Designing a minibinder against glycine cleavage system H protein 3 from Aquifex aeolicus

Target sequence: MGKQEKDLGTAWEYQGCLIPKDLYYDIENQVWVRVNEDGTVTLGLTDVGQTRAGRLLHIRVKPVGTKVKKGKPVATLESGKWAGPVPALVEGEIVEVNPKVVEDPNYINIDPYGDAWIVKIKPTSEETLKRDLSELAHGEKAHEEMKKHIDEWDIVCMRCV

Starting binder sequence: MDDYEELNKMRFIEGDDEAVLKVYFDKKEERFEIYIDFNGDELFYKVKTLEELDKAIDEAFERFGGNPLMKYYLNKFFSYARSDVEEFLEQQ

The two are predicted to dock like this:
Amino acid sequence: MGKQEKDLGTAWEYQGCLIPKDLYYDIENQVWVRVNEDGTVTLGLTDVGQTRAGRLLHIRVKPVGTKVKKGKPVATLESGKWAGPVPALVEGEIVEVNPKVVEDPNYINIDPYGDAWIVKIKPTSEETLKRDLSELAHGEKAHEEMKKHIDEWDIVCMRCV
Amino acid sequence: MDDYEELNKMRFIEGDDEAVLKVYFDKKEERFEIYIDFNGDELFYKVKTLEELDKAIDEAFERFGGNPLMKYYLNKFFSYARSDVEEFLEQQ
Repeated sequence: MGKQEKDLGTAWEYQGCLIPKDLYYDIENQVWVRVNEDGTVTLGLTDVGQTRAGRLLHIRVKPVGTKVKKGKPVATLESGKWAGPVPALVEGEIVEVNPKVVEDPNYINIDPYGDAWIVKIKPTSEETLKRDLSELAHGEKAHEEMKKHIDEWDIVCMRCV
Repeated sequence: MDDYEELNKMRFIEGDDEAVLKVYFDKKEERFEIYIDFNGDELFYKVKTLEELDKAIDEAFERFGGNPLMKYYLNKFFSYARSDVEEFLEQQ
């Protein structure tokens, strides 16, 4: 039986894993970035990331006002079988933390790309944002790299409902 | 009031294997403290320099790097830890 793959229009789907087309990705760390219209960015965990972690039980998020360099943790996620950092994919200042996720990180397992975003960052500058995004996977590159990652870890995604 | 700051934590349970990898910054001593546990086999390091960090890295990979999953997590963990040590030293 071959690999299961679909194009849903706004997202690819591979082995049950959703890959929205409009996001930037750190494939190694399974964190996504959405560029907001106001110039801030939103970060969250991917469908692959939430699947690999299992049911998330605890999250610790750095407070609003924290300045972070690219790669520094903005949060730590914990499940029964896993714990790891969520790195800042864009250098800047944390301007918003999602209270829904702080109260119940399991929302990340249910809807990783929607209501379960983790933080919003105001980039240090437009130049910084452009630089940091250029280091992330986007478009067809993200599609191919995500599929490779899914295959390397033998992942089949499920979202808890 | 907290003398220690946890900078990073990684943990996994996979089959019969369990690991924890943590780095703290001791604010009083101005040094990093690295703790690694793989199946009850513990390593602990106090690090203030890149040389001390490199020694910790070499010993951890010598001890645990034969397990593919530990090798993967050691690489990720020490990438973060190196960044933290380098940043601290640049500010001195």

All structures and outcomes described here are computed predictions, and none rests on a binding measurement.

Design 1. P68K/Y72F/Y80F changes the binder's second helix. P68 has no stable contact, Y72 hydrogen-bonds to target E28 and lies against it and W153, and Y80 rests on target P73, P85 and P87. The design ranks better, and all three substitutions are carried forward. K68 lies against target W153 and hydrogen-bonds to the backbone of E152. F72 loses the hydrogen bond but adds target H149, while F80 trades target P73 for N29. Nonpolar rings plausibly suit these aromatic and proline surfaces, though no substitution can be credited alone.

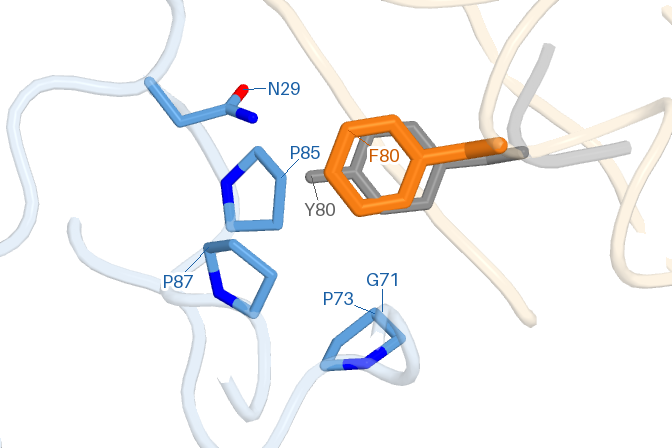
Y80F beside target N29, P73, P85 and P87, with the old side chain gray, the new one orange and target residues blue. Each close-up shows one of several predicted models, with close polar atoms joined by dashes; the text counts only contacts that most of the models share.

Design 2. E6D shortens a glutamate in the binder's first strand that forms a salt bridge with target R60. It ranks far worse than the best design so far. D6 finds no lasting partner, and binder K9 loses its salt bridge to target E78. The charge is unchanged, so the shorter reach is the likely problem.

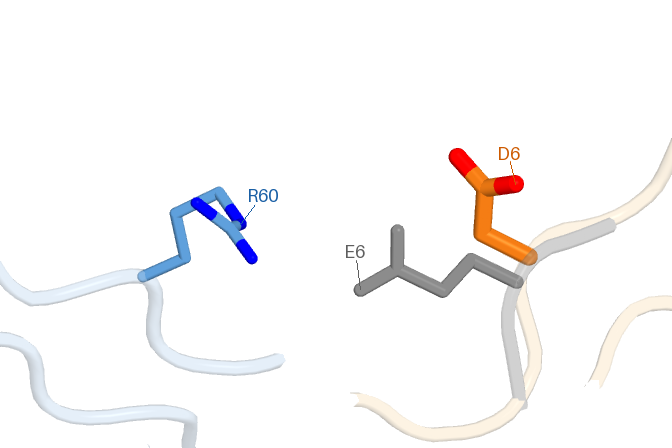
E6D near target R60.

Design 3. In E14D/L69A/E87D, first-strand E14 has no stable contact, while on the second helix L69 leans on target W153 and E87 pairs with target K72. The combination is predicted to be deleterious. D14 remains free and D87 keeps the salt bridge, but A69 only grazes the tryptophan. Lost hydrophobic packing is a plausible cause, although it is not tested separately.

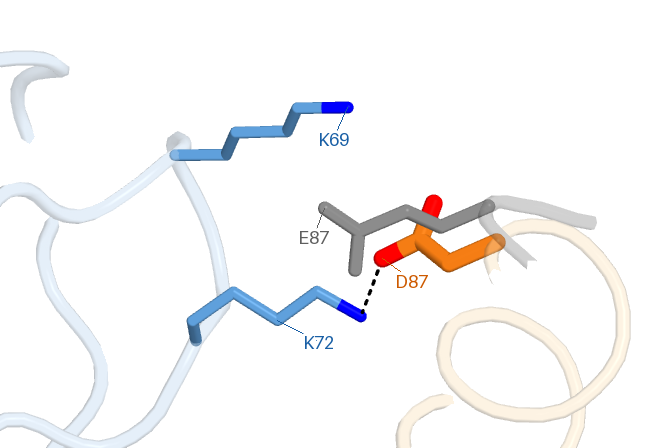
E87D with target K69 and K72.

Design 4. D84H replaces a second-helix aspartate that also forms a salt bridge with target K72. The prediction is strongly deleterious. H84 touches the lysine without forming an ion pair. Histidine is mostly uncharged at neutral pH, so the result suggests that this position needs negative charge.

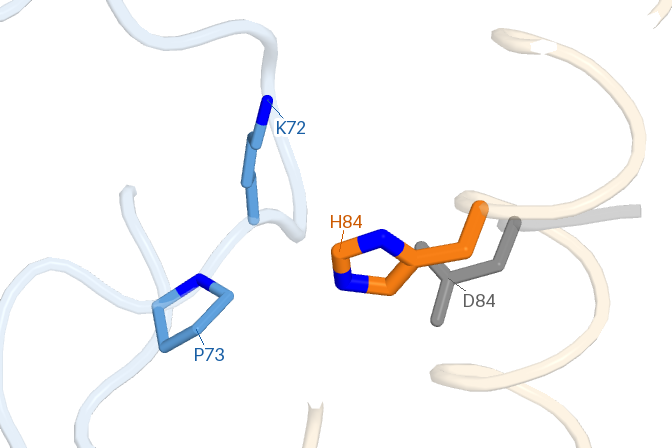
D84H with target K72 and P73.

Design 5. E6R/K9E/F72Y reverses two charges on the first strand, where E6 pairs with target R60 and K9 with target E78. It also restores the hydroxyl at binder position 72, whose ring contacts target E28, H149 and W153. This design ranks far worse. R6 puts positive charge near target R60, E9 makes only glancing contacts, and binder R11 loses hydrogen bonds. Y72 keeps the packing and bonds to the backbone of target E28, leaving the charge reversals as the likelier cause.

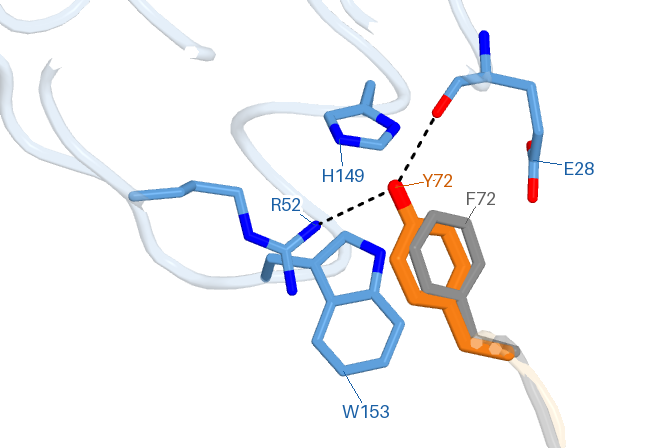
F72Y among target E28, R52, H149 and W153.

Design 6. E6L/R11E/K76Y alters E6, the partner of target R60, and second-helix K76, which touches target E28 and N29. It also replaces first-strand R11, which pairs with target E78, hydrogen-bonds to the backbone of S79, G80 and W82, and joins A83 backbone to backbone. The set is predicted to be strongly deleterious. No reliable binding arrangement emerges, so new contacts cannot be assigned. Glutamate at position 11 could repel target E78 and cannot donate arginine's side-chain hydrogen bonds, but the other substitutions may contribute.

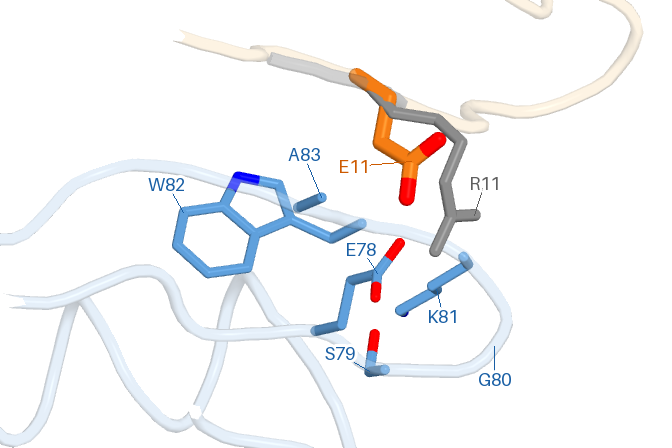
R11E, overlaid on the earlier design's pose, with target E78, S79, G80, W82 and A83.

Design 7. S79K lengthens a second-helix residue that has no stable contact with the target. It is predicted to be beneficial and joins the substitutions from design 1 in the best design so far. K79 lies along target E28 and forms a salt bridge with it. Lysine apparently supplies the reach and charge to engage an acidic loop residue that serine leaves alone.

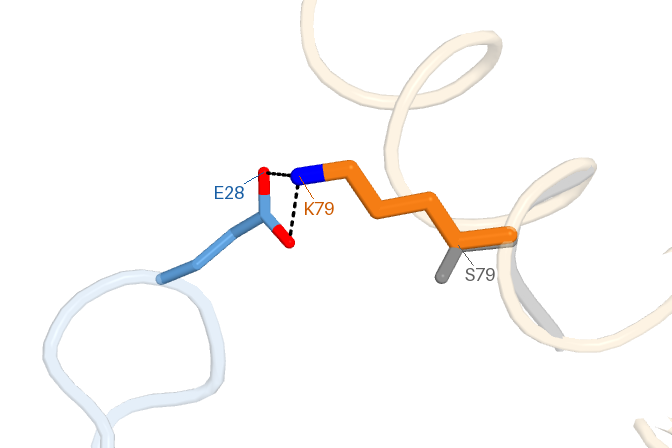
S79K beside target E28.

Design 8. F12L/F80I/E87Y changes first-strand F12, which brushes target K81 and W82, along with F80, now against target N29, P73, P85 and P87, and E87, the partner of target K72. It ranks far worse. The complex is too uncertain for its contacts to be read. Losing a flat ring over the prolines or an acid near the lysine could each be costly.

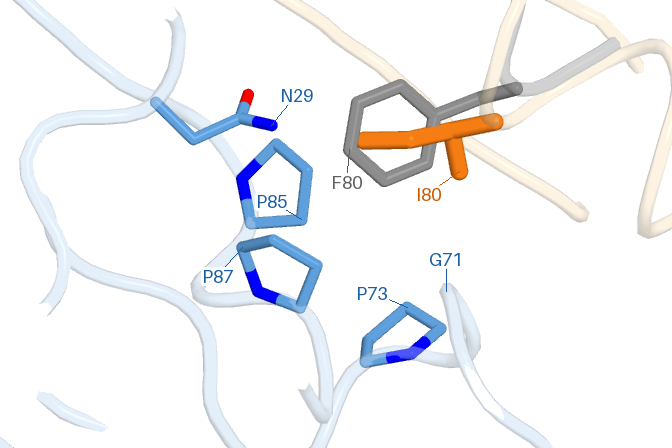
F80I with target N29, P73, P85 and P87.

Design 9. Y73E replaces a second-helix tyrosine that hydrogen-bonds to target W82. The substitution is predicted to be neutral and is not kept. E73 has no stable contact and some packing is lost elsewhere, while binder N75 and S83 gain hydrogen bonds to target E28 and K72, respectively. The tyrosine's bond seems dispensable, or these gains offset it.

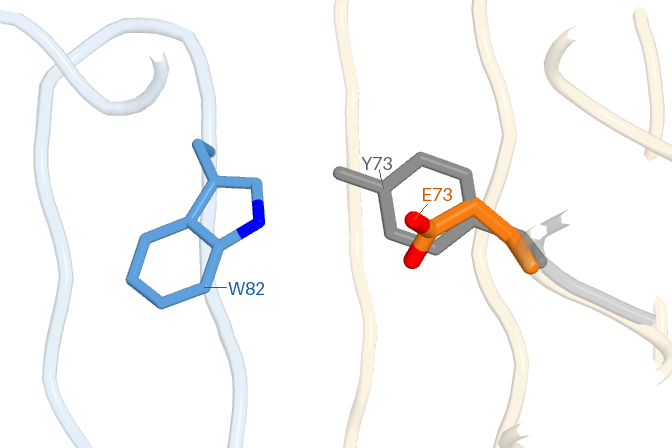
Y73E near target W82.

Design 10. K9F/E18V/Y73E removes the same tyrosine together with K9, which pairs with target E78, and second-strand E18, which has no steady partner. The ranking is about the same, and none is retained. F9 settles against target A83, V18 stays free, and E73 just skims target W82. The K9 salt bridge therefore looks replaceable, perhaps because R11 also serves target E78.

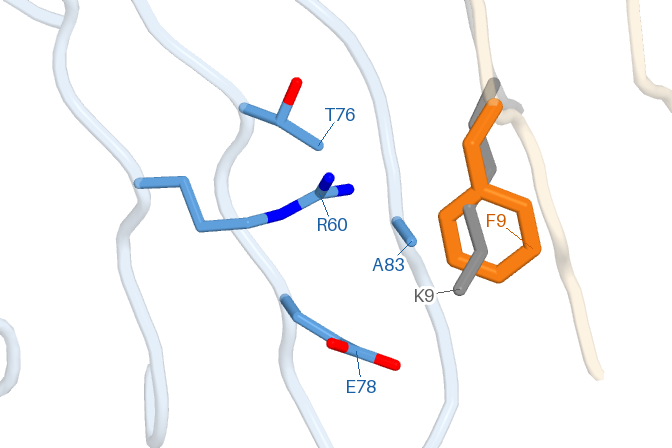
K9F with target R60, T76, E78 and A83.

Design 11. R11A/F12W/I13Y changes consecutive residues of the first strand. R11 engages target E78 and the stretch through A83, F12 brushes target K81 and W82, and I13 lies against target K81 with a backbone hydrogen bond. The design ranks worse. W12 and Y13 reproduce the old contacts, whereas A11 keeps only the backbone bond to target A83. The strand pairing survives, so the missing arginine side chain is the likeliest cause.

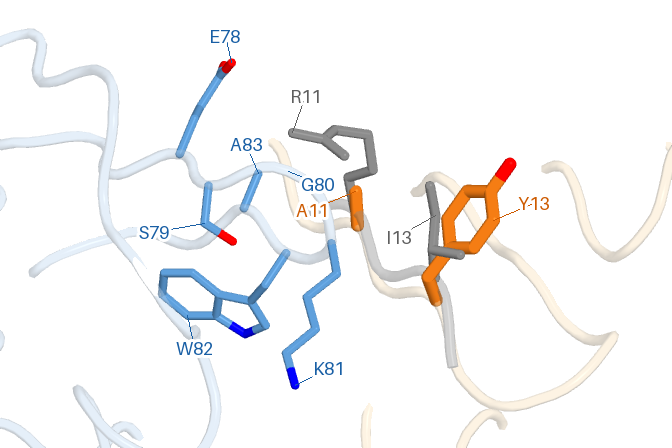
R11A and I13Y along target E78 to A83.

Design 12. I13V/F72M/K79P alters I13 beside target K81, F72 against target E28, H149 and W153, and K79 at its salt bridge with target E28. The predicted effect is strongly deleterious. The binder's placement becomes uncertain. Proline cannot form the salt bridge and may distort the helix, while methionine lacks an aromatic face, but these effects cannot be separated.

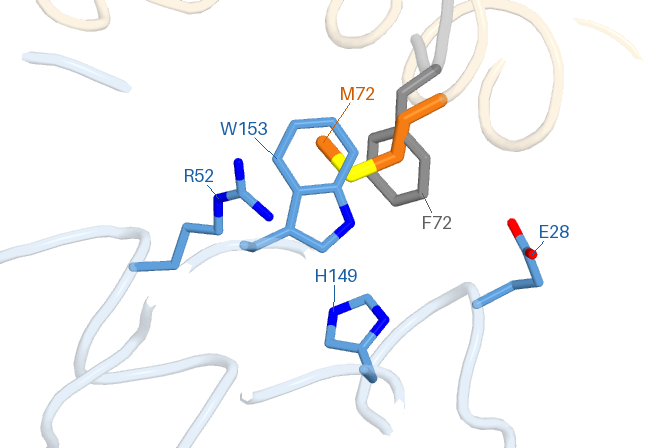
F72M among target E28, R52, H149 and W153.

Design 13. S83V replaces a second-helix serine in slight contact with target K72. It is predicted to be neutral and is not adopted. V83 rests against the lysine, binder F80 reaches target G71, and binder E90 pairs with target K69. These added contacts do not explain why the ranking stays level.

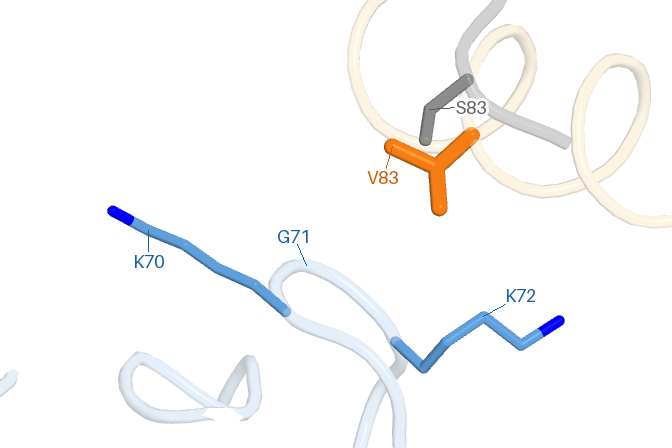
S83V with target K70, G71 and K72.

Design 14. Y45F removes a hydroxyl from a fourth-strand residue with no stable target contact. The design ranks about the same and is set aside. F45 also stays clear of the target, which probably explains the indifference.

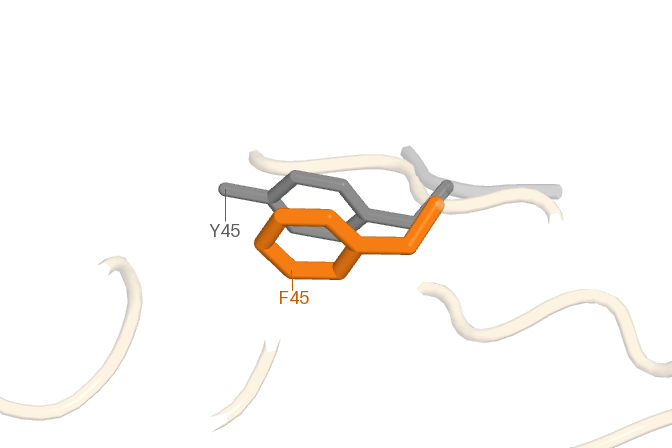
Y45F, with no target residue close enough to draw.

Design 15. E6D/R11N/L69F changes E6, now only marginally touching target R60, R11, with its network from target E78 to A83, and L69, against target W153. It ranks far worse. F69 keeps the tryptophan contact, D6 has no partner, and N11 engages only target A83. With the K9 salt bridge also gone, target E78 loses both its partners. That may be costly, but E6D was already strongly deleterious alone, so R11N cannot take all the blame.

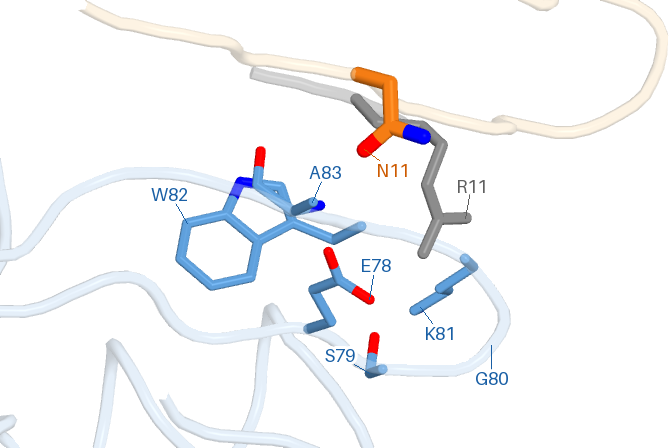
R11N along target E78 to A83.

Design 16. E18V alone replaces the second-strand glutamate that has no steady target partner. The prediction is neutral, and E18 is retained. V18 makes no stable contact either, so charge here seems to matter little to the interface.

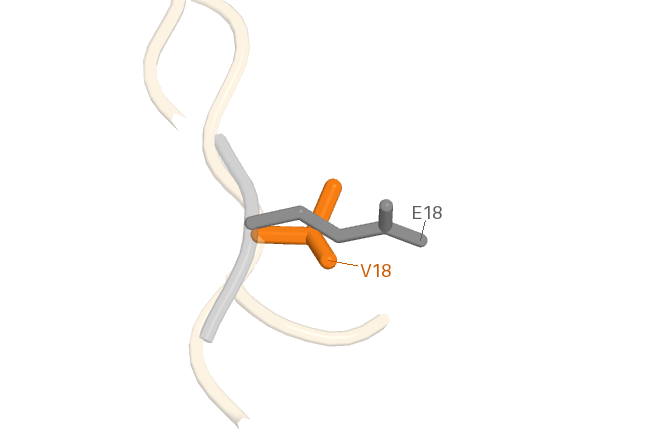
E18V, with no target residue near enough to show.

Design 17. F44L exchanges a fourth-strand ring, which has no stable target contact, for an aliphatic side chain. The ranking hardly moves, and the substitution is dropped. L44 stays off the interface, though binder S83 gains a hydrogen bond to target K72. Either hydrophobic residue appears acceptable here.

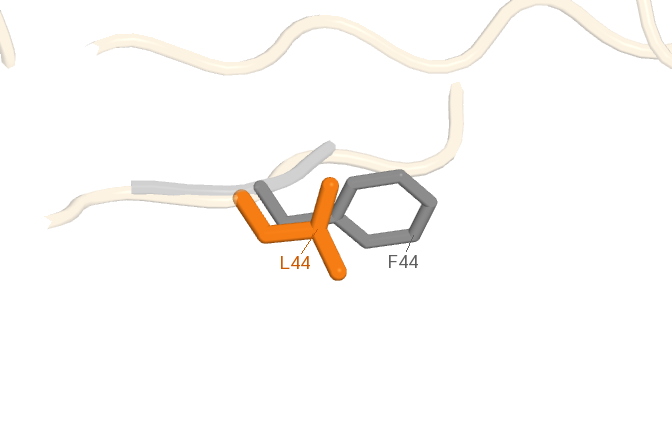
F44L, with no target residue within drawing range.

Design 18. E87R reverses the charge of a second-helix partner of target K72. It is predicted to be strongly deleterious. R87 only skims target K69 and K72, and the salt bridge is gone. As in design 4, this lysine-rich loop appears to need acidic partners, and arginine may add repulsion.

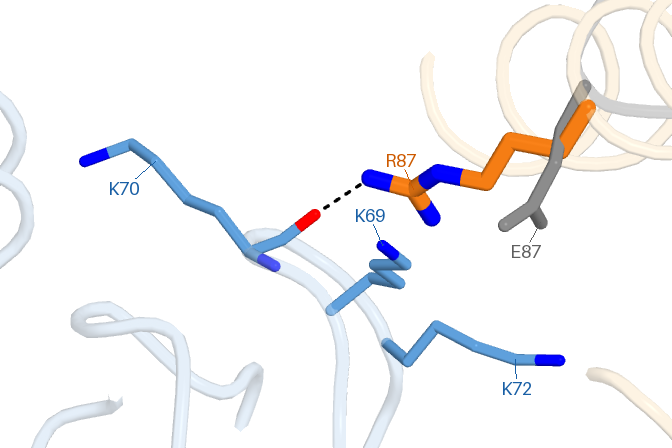
E87R facing target K69, K70 and K72.

The best design overall is design 7, carrying P68K/Y72F/S79K/Y80F. It ranks far better than the starting binder, and its interface is predicted with confidence.

Final binder sequence: MDDYEELNKMRFIEGDDEAVLKVYFDKKEERFEIYIDFNGDELFYKVKTLEELDKAIDEAFERFGGNKLMKFYLNKFFKFARSDVEEFLEQQ

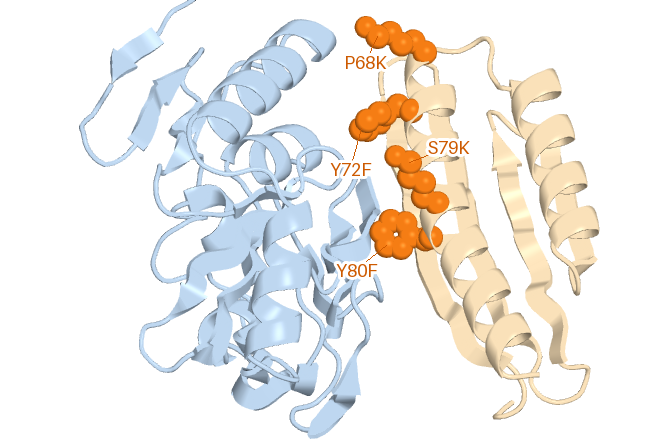
The final complex, with the target pale blue, the binder pale orange and side chains that differ from the start shown as orange spheres.

The predictions favor a binder whose first strand pairs with the target backbone at K81 and A83, through binder positions 13 and 11. Arginine is favored at 11, where it reaches target E78 and the adjoining backbone, although its replacements were tested only in combinations. Glutamate is preferred at binder position 6, near target R60, even though that contact is marginal in the final model.

Along the second helix, the predictions favor acids at binder positions 84 and 87 for target K72, and lysine at 79 for target E28. With support only from combined substitutions, they also favor lysine at 68, leucine at 69 and phenylalanine at 72 around target W153, and phenylalanine at 80 over the target's prolines. Binder positions 18, 44, 45, 73 and 83 tolerate the substitutions tried, as does position 9 with phenylalanine. The changes predicted to be worth avoiding are shortening E6, replacing R11, removing negative charge opposite target K72, and probably trimming the hydrophobic contacts or placing proline within the helix.